# Reading nanobody mutations against tRNA (guanine-N(7)-)-methyltransferase

The target is tRNA (guanine-N(7)-)-methyltransferase: MSSHPPIRSYVLRQGYFSNAQRHAYESLLPRYGIPLTEEPVDLDSIFGRTAPGILEIGSGMGETTAEIARQHPEKDFIAIEVHAPGIGSLLGQIEKHRLTNLRIIPHDAKLVLQQMFTSESLDGIHIFFPDPWPKARHHKRRLIQPDFVSLLCDRLKPGGYLHIATDWEDYATHILHVLRSEERFVNTAVDYAARPAYRPLTKFEQRGMKLGHTIRDIIFTRTA

The starting nanobody, numbered sequentially along its chain: EVQLVESGGGLVQPGRSLTLSCAASGFTISHYLMGWYRQAPGKQRELVAAIANLLTTYADSVKGRFTISRDNAKNSIYLQMNSLRPEDTALYYCARSRATSKTGAKNVWGQGTQVTVSS

Folding the sequences together gives this model.
């Protein structure tokens, strides 16, 4: 009975838990979750080794996140997600595949980056299919804004990368504009990059491509 | 004191191979996006390949034929050019990327090494 530690930092924040979601969180989050703290994480201690550290913001249902981690055992991954169905799905995939190189932080991404990661600590950051908020009156809700990009850039090591993927052309244009305004970032392509091998096509993406949607990959590196 | 020195260019027959080298001094190459560019007579300089810590990229015209690599201990990057074609004839430049621009105008450049592919 004492094998279930208290999960105070994860459980009591939101009113959207069902009893089933609460039970999943109580059994799996202590094992694969990292609580929000005001102290930087020590990735080497968390993973028991020194390896490239990759942060994914907005893992969603976790299909791509888990696949990338499974295919790249030489890298360590931290996923940030706030939505309970996505968190539950990812935790289930970590447990199912016994992934030792993937952990989840179930909190707001801006707060996590501000409090839990030091300057120049990450080798890569992934943001796949962020909400495009297509109506002009909602563009302030878009994740990719100058202040957030400056924070992302600060947390990357020199030579580290930021990789954003979107299927919304208007948002892709906005993302390029914002990233180009950060002087420490250099685009790896003229505009859009080819899809790198580590980003697999999901069934959702493949269906969108059959409907004529273009997926834009944008990859910038931090210089000095 | 930042310097980039290219070598390995020359005259070769179509279908043959060359390896270009770029030795860097005055900075640590693993902290930057490094690249190879080329400029054919009468054309604008174009990106051929680029390398950062976990990434490589290639122009479509060279994919599958050219390979960029890096040796941190020698502070150097390389371009292995296989299956060379006459249209690969150009002056090849090593670059340290500084900021995104249409032409790479703010890059730090080497002097260039000539590659000529002809029968």
């Amino acid at each position: 009975m004492s094998s279930h530690p208290p999960i105070r930092s994860y459980v009591l924040r939101q009113g959207y838990f069902s009893n089933a979601q609460r039970h999943a969180y109580e059994s799996l989050l202590p094992r694969y979750g990292i609580p929000l703290t005001e102290e930087p994480v020590d990735l080497d201690s968390i993973f028991g080794r020194t390896a490239p550290g990759i942060l994914e913001i907005g893992s969603g249902m976790g299909e791509t996140t888990a696949e990338i981690a499974r295919q790249h055992p030489e890298k360590d991954f931290i996923a940030i997600e706030v939505h309970a169905p996505g968190i539950g799905s990812l935790l289930g995939q970590i447990e199912k595949h016994r992934l030792t190189n993937l952990r989840i932080i179930p909190h707001d991404a801006k707060l996590v980056l501000q409090q839990m990661f030091t300057s120049e600590s990450l080798d890569g950051i992934h943001i796949f299919f962020p909400d495009p908020w297509p109506k002009a009156r909602h563009h302030k809700r878009r994740l990719i804004q100058p202040d957030f990009v400056s924070l992302l850039c600060d947390r990357l090591k020199p030579g580290g990368y930021l990789h954003i993927a979107t299927d919304w052309e208007d948002y892709a244009t906005h993302i390029l504009h914002v990233l180009r305004s950060e002087e420490r970032f250099v685009n790896t392509a003229v505009d859009y990059a080819a899809r790198p091998a580590y980003r697999p096509l999901t069934k959702f993406e493949q269906r969108g491509m059959k409907l004529g949607h273009t997926i834009r990959d944008i990859i910038f590196t931090r210089t000095a | 004191e930042v310097q980039l020195v290219e070598s390995g260019g020359g005259l070769v027959q179509p279908g043959r191979s060359l390896t270009l080298s770029c030795a860097a001094s005055g900075f640590t190459i693993s902290h930057y996006l490094m690249g190879w560019y080329r400029q054919a007579p009468g054309k604008q300089r174009e990106l051929v390949a680029a390398i950062a810590n976990l990434l490589t990229t290639y122009a479509d015209s060279v994919k599958g034929r050219f390979t960029i690599s890096r040796d941190n201990a020698k502070n150097s990057i390389y371009l292995q050019m296989n299956s060379l074609r006459p249209e690969d004839t150009a002056l090849y430049y090593c670059a340290r990327s500084r900021a995104t621009s249409k032409t790479g105008a703010k890059n730090v450049w080497g002097q260039g090494t000539q590659v000529t592919v002809s029968s």

All structures and outcomes here are computed, and none has been confirmed by experiment.

## 1. H31R

Q: The binder's H31, in CDR1, rests against target P158 and forms a backbone-to-backbone hydrogen bond with target A224. Is complex formation favoured or disfavoured by H31R?

A: Favoured, in the prediction, and H31R is carried forward. R31 keeps those contacts and also packs against A224, while binder N53 gains a backbone hydrogen bond with target G159. The longer, flexible side chain may help the loops settle together.

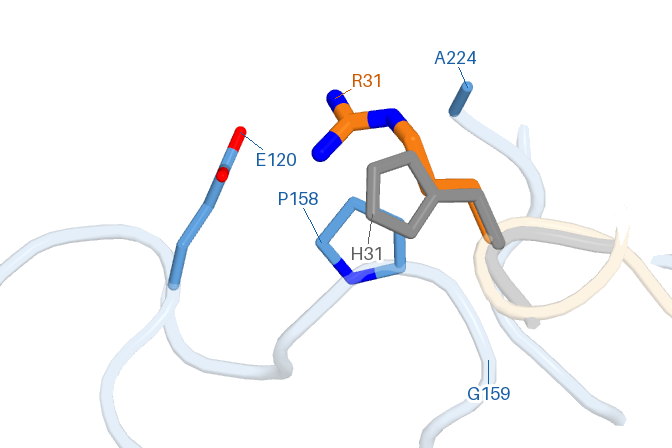
H31R near target P158, G159 and A224, with the old side chain gray, the new one orange and target residues blue. Dashes in these pictures mark polar contacts in a single prediction; some don't hold up in repeat predictions, and the text doesn't count them.

## 2. A99L

Q: In CDR3, binder A99 only grazes target F185, V186 and N187. Is A99L a gain, a loss or neutral for binding?

A: A predicted loss, so alanine stays. L99 lies against target N187, T188 and A189, but binder L55 loses touch with T188. The added bulk may disturb the fit nearby.

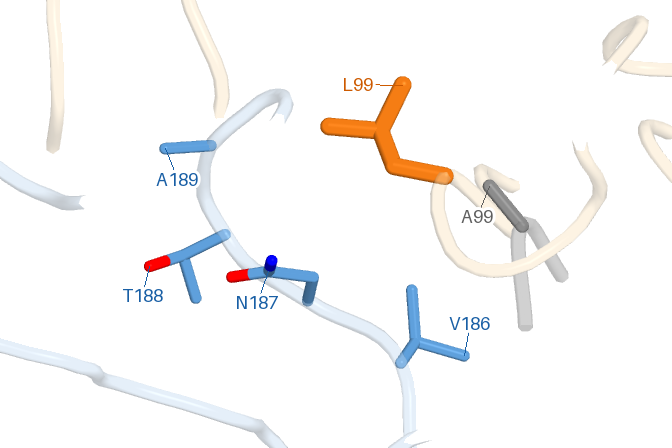
A99L beside target V186, N187, T188 and A189.

## 3. L55I

Q: Binder L55, in CDR2, contacts target T188 and I219. After L55I, does the nanobody bind more or less avidly?

A: More avidly, the prediction suggests, and L55I joins H31R. I55 keeps target I219 and trades T188 for Y161 and Y198. Branching closer to the backbone probably suits this largely hydrophobic patch.

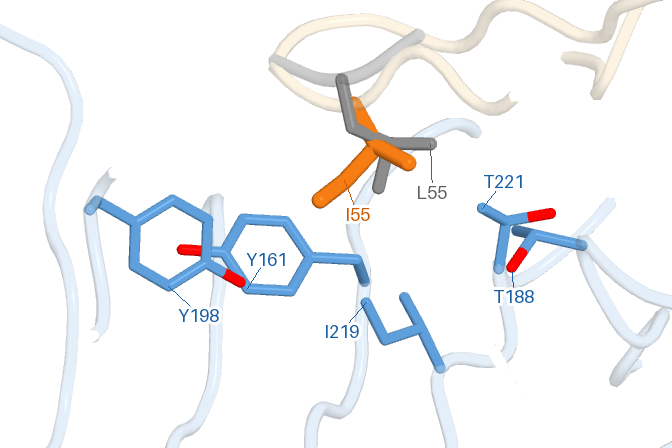
L55I among target Y161, T188, Y198 and I219.

## 4. R31I

Q: Binder R31 touches target P158 and A224 and hydrogen-bonds to the A224 backbone. Does R31I favour or disfavour the complex?

A: It strongly disfavours the modelled complex, so arginine stays. I31 retains only P158, and the backbone bond from binder N53 to target G159 disappears. A β-branched side chain may hold the main chain in a poor position for these bonds.

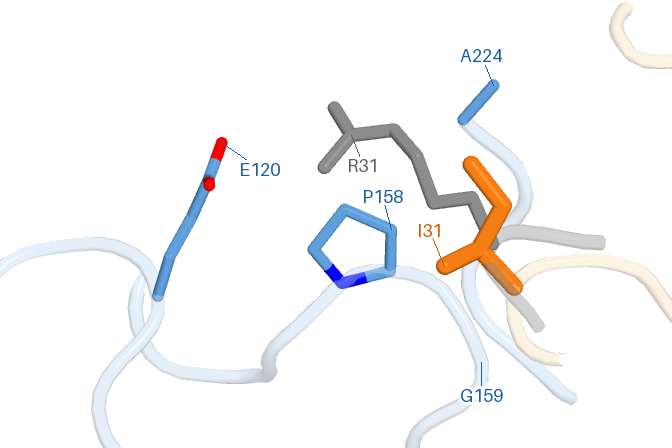
R31I near target P158, G159 and A224.

## 5. A52V

Q: Binder A52, in CDR2, sits against T221 on a target strand. Would you label A52V a gain, a loss or neutral?

A: A large predicted loss, and alanine is kept. The variant cannot be placed reliably on the target. There is plausibly room for little more than a methyl group here.

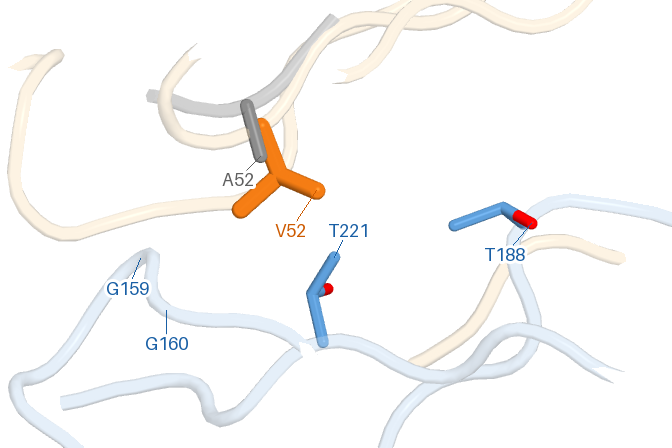
A52V laid onto the earlier design's pose, with target G159, G160, T188 and T221.

## 6. L33I

Q: In CDR1, binder L33 lies across target V186 and T188. Is binding more or less avid after L33I?

A: Far less avid, as computed, so leucine stays. No trustworthy bound arrangement emerges. Because these side chains are isomers, shape probably matters here beyond hydrophobicity.

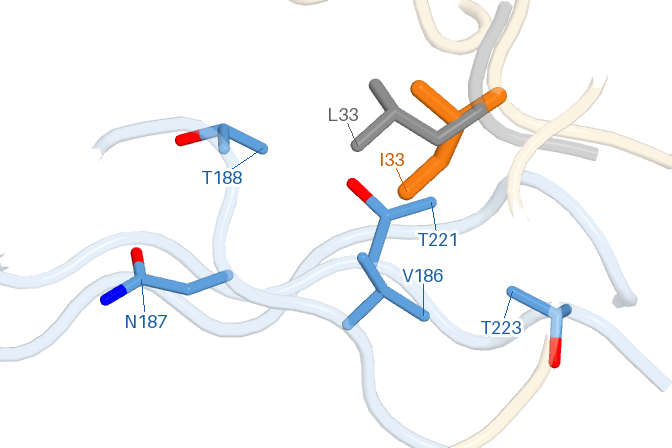
L33I beside target V186, T188 and T221.

## 7. L54I

Q: Binder L54, in CDR2, meets target P52, D123 and Y161. Is complex formation favoured or disfavoured by L54I?

A: Disfavoured in the prediction, and the mutation is dropped. I54 loses D123. Among other shifts, binder N53 swaps its backbone bond with target G159 for a hydrogen bond to the P158 backbone. Moving the branch point seems to unsettle the loop.

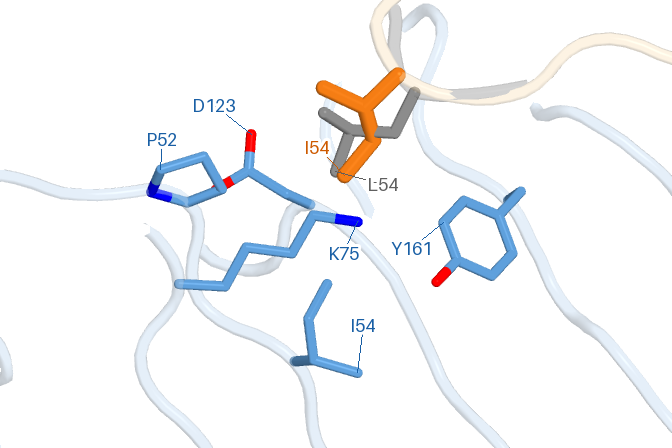
L54I among target P52, D123 and Y161.

## 8. I55V

Q: Binder I55 touches target Y161, Y198 and I219. Does I55V count as a gain, a loss or neutral?

A: About neutral, as modelled, so the best design so far keeps isoleucine. V55 reaches only Y161. The β-branched shape it shares with isoleucine may matter more than the lost contacts.

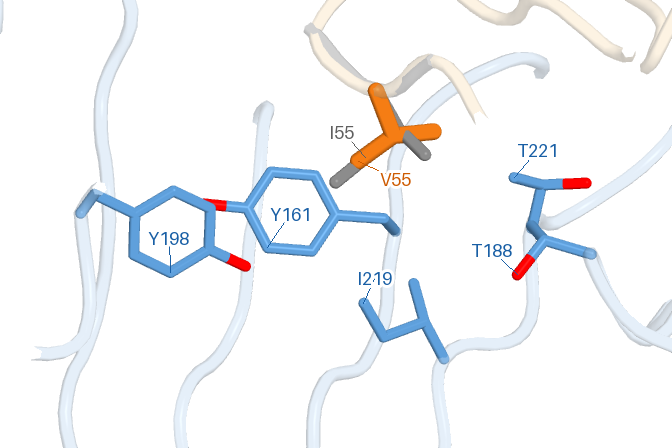
I55V with target Y161, Y198 and I219.

## 9. L33S

Q: Binder L33 is in contact with target V186, T188 and T221. After L33S, does the nanobody bind more or less avidly?

A: Much less avidly, by prediction, and leucine remains. The variant finds no dependable position on the target. Small, polar serine presumably cannot cover the surface that leucine buries.

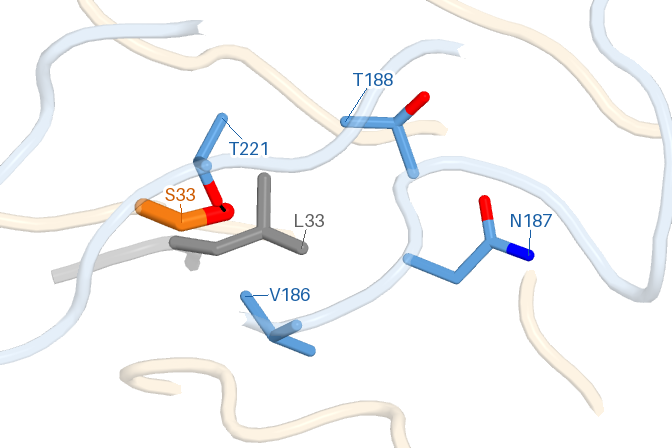
L33S beside target V186, T188 and T221.

## 10. A99F

Q: In the best design so far, A99 just brushes target V186. Does A99F favour or disfavour complex formation?

A: It is predicted to disfavour it and is set aside. F99 also only skims V186, so the contacts do not explain the loss. As with leucine, bulk may be unwelcome here.

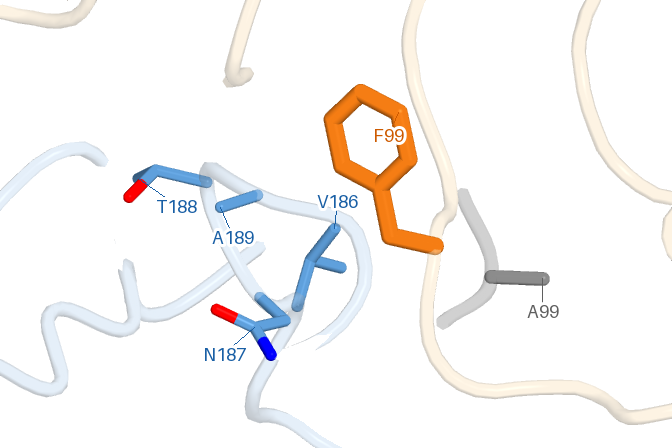
A99F with the old binder laid onto the new pose, near target V186, N187, T188 and A189.

## 11. T57N

Q: Binder T57, in CDR2, hydrogen-bonds to the backbone of target T188. Is T57N a gain, a loss or neutral?

A: A computed gain, making H31R/L55I/T57N the best design so far. N57 keeps the bond, and binder S97 comes against target V186. The amide may make the same bond with more comfortable geometry.

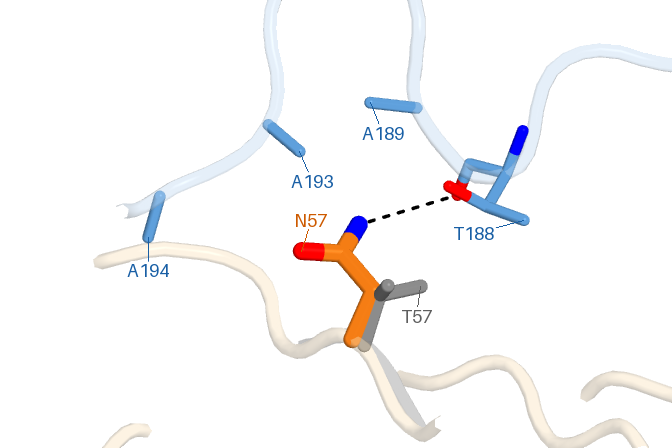
T57N near target T188, A189, A193 and A194.

## 12. S30L

Q: Binder S30, in CDR1, makes only glancing contact with target P158 and G159. Is binding more or less avid with S30L?

A: Less avid, the prediction indicates, so serine stays. L30 remains on the fringe, while binder N53 stops packing against G159. The cost may therefore be indirect.

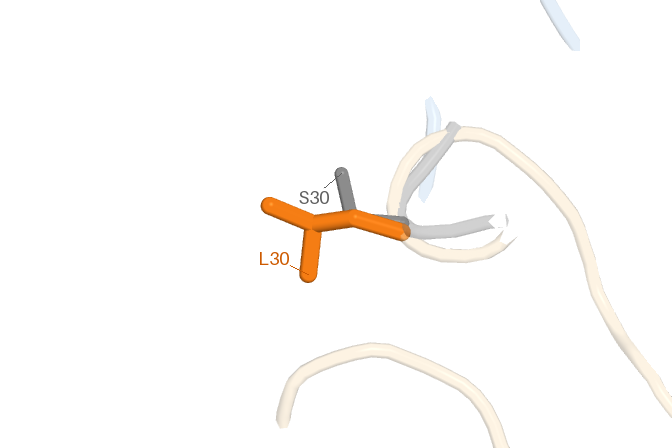
S30L, with no target residue close enough to be drawn.

## 13. I55W

Q: Binder I55 now leans on target Y161 and Y198. Is the complex favoured or disfavoured by I55W?

A: Heavily disfavoured, as modelled, and isoleucine is retained. No credible bound structure results. The indole ring is probably too large for the space beside the tyrosines.

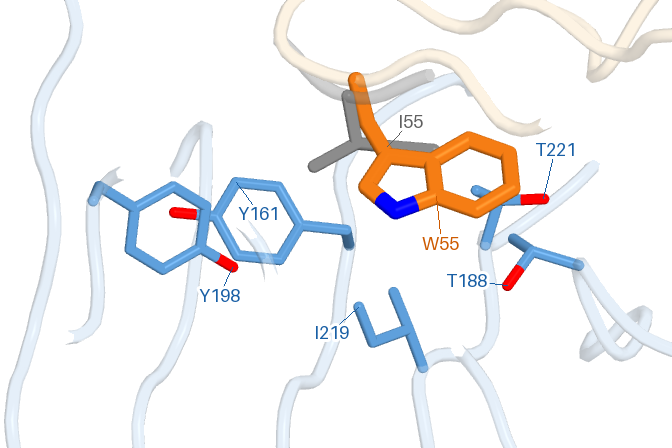
I55W among target Y161, Y198 and I219.

## 14. L54F

Q: Binder L54 nestles against target P52, D123 and Y161. How would you label L54F: gain, loss or neutral?

A: A predicted loss, so leucine stays. F54 exchanges target D123 for K75. Binder R31 gains a backbone bond with target G159, and binder N57 meets target A189, but these additions apparently fail to offset a poorer fit of the ring.

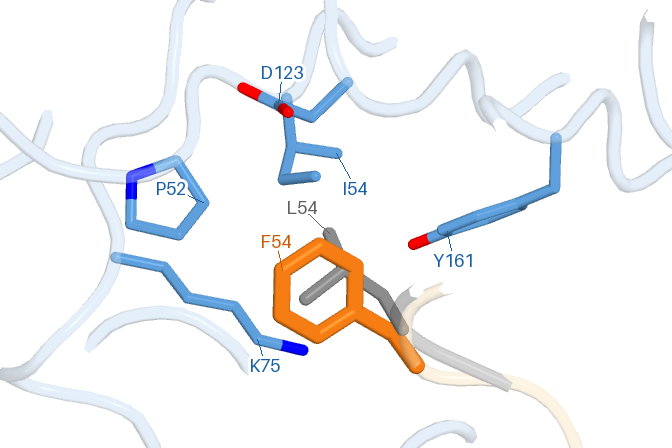
L54F with target P52, K75, D123 and Y161.

## 15. A99S

Q: Binder A99 now lies just within reach of target T223 and A224. After A99S, does the nanobody bind more or less avidly?

A: More avidly, by prediction, and A99S is carried forward. S99 only grazes target V186. Binder T100 gains a hydrogen bond to the target A189 backbone and binder N57 packs against target T188, though binder S97 leaves V186. A small polar residue may help by repositioning CDR3.

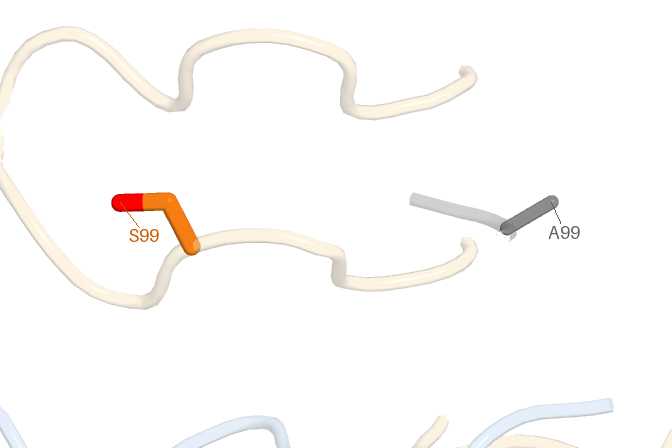
A99S with the old binder laid onto the new pose and no target residue near enough to be drawn.

## 16. I55H

Q: Binder I55 contacts target Y161, T188, Y198 and I219. Does I55H favour or disfavour complex formation?

A: It disfavours it in the prediction, so isoleucine stays. H55 adds a hydrogen bond to Y198 but loses T188, and binder L54 parts from target P52. The bond may not repay the cost of burying a polar ring.

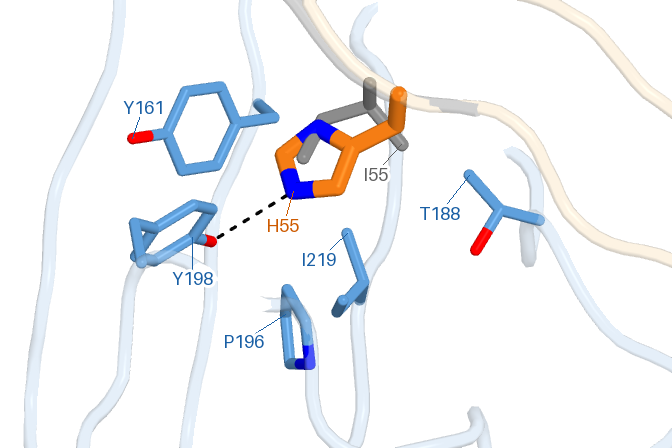
I55H among target Y161, T188, Y198 and I219.

## What the target wants

The best design overall is H31R/L55I/T57N/A99S, which is predicted to bind far better than the start and has a confidently modelled interface.

Its sequence: EVQLVESGGGLVQPGRSLTLSCAASGFTISRYLMGWYRQAPGKQRELVAAIANLITNYADSVKGRFTISRDNAKNSIYLQMNSLRPEDTALYYCARSRSTSKTGAKNVWGQGTQVTVSS

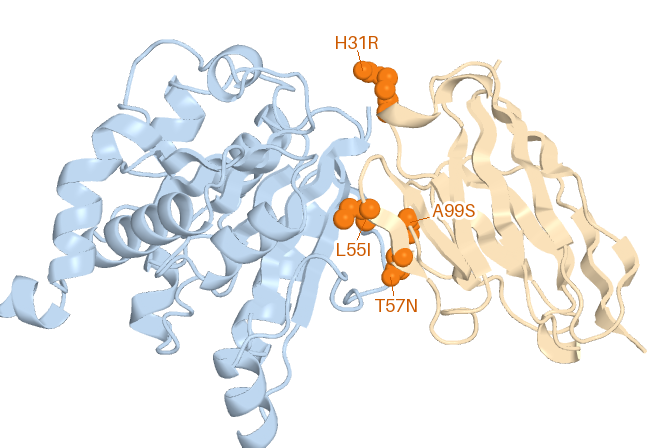
The whole final complex, with the target pale blue, the binder pale orange and side chains that differ from the start as orange spheres.

The predictions favour a precisely shaped hydrophobic centre on the binder: leucine at 33 against target V186 and T188, alanine at 52 against T221, and leucine at 54 against P52 and Y161. Binder position 55 prefers a β-branched aliphatic residue beside target Y161, with isoleucine and valine about equal.

Around this centre, the favoured design hydrogen-bonds to the target's backbone: binder R31 to target A224, N53 to G159, N57 to T188, R98 to E183 and F185, and T100 to A189. Of the residues tried, arginine does best at 31, asparagine at 57, and serine at the peripheral positions 30 and 99.

The predictions argue against isoleucine at binder positions 31, 33 or 54, serine at 33, valine at 52, aromatic rings at 54 or 55, and bulky hydrophobic side chains at 30 or 99.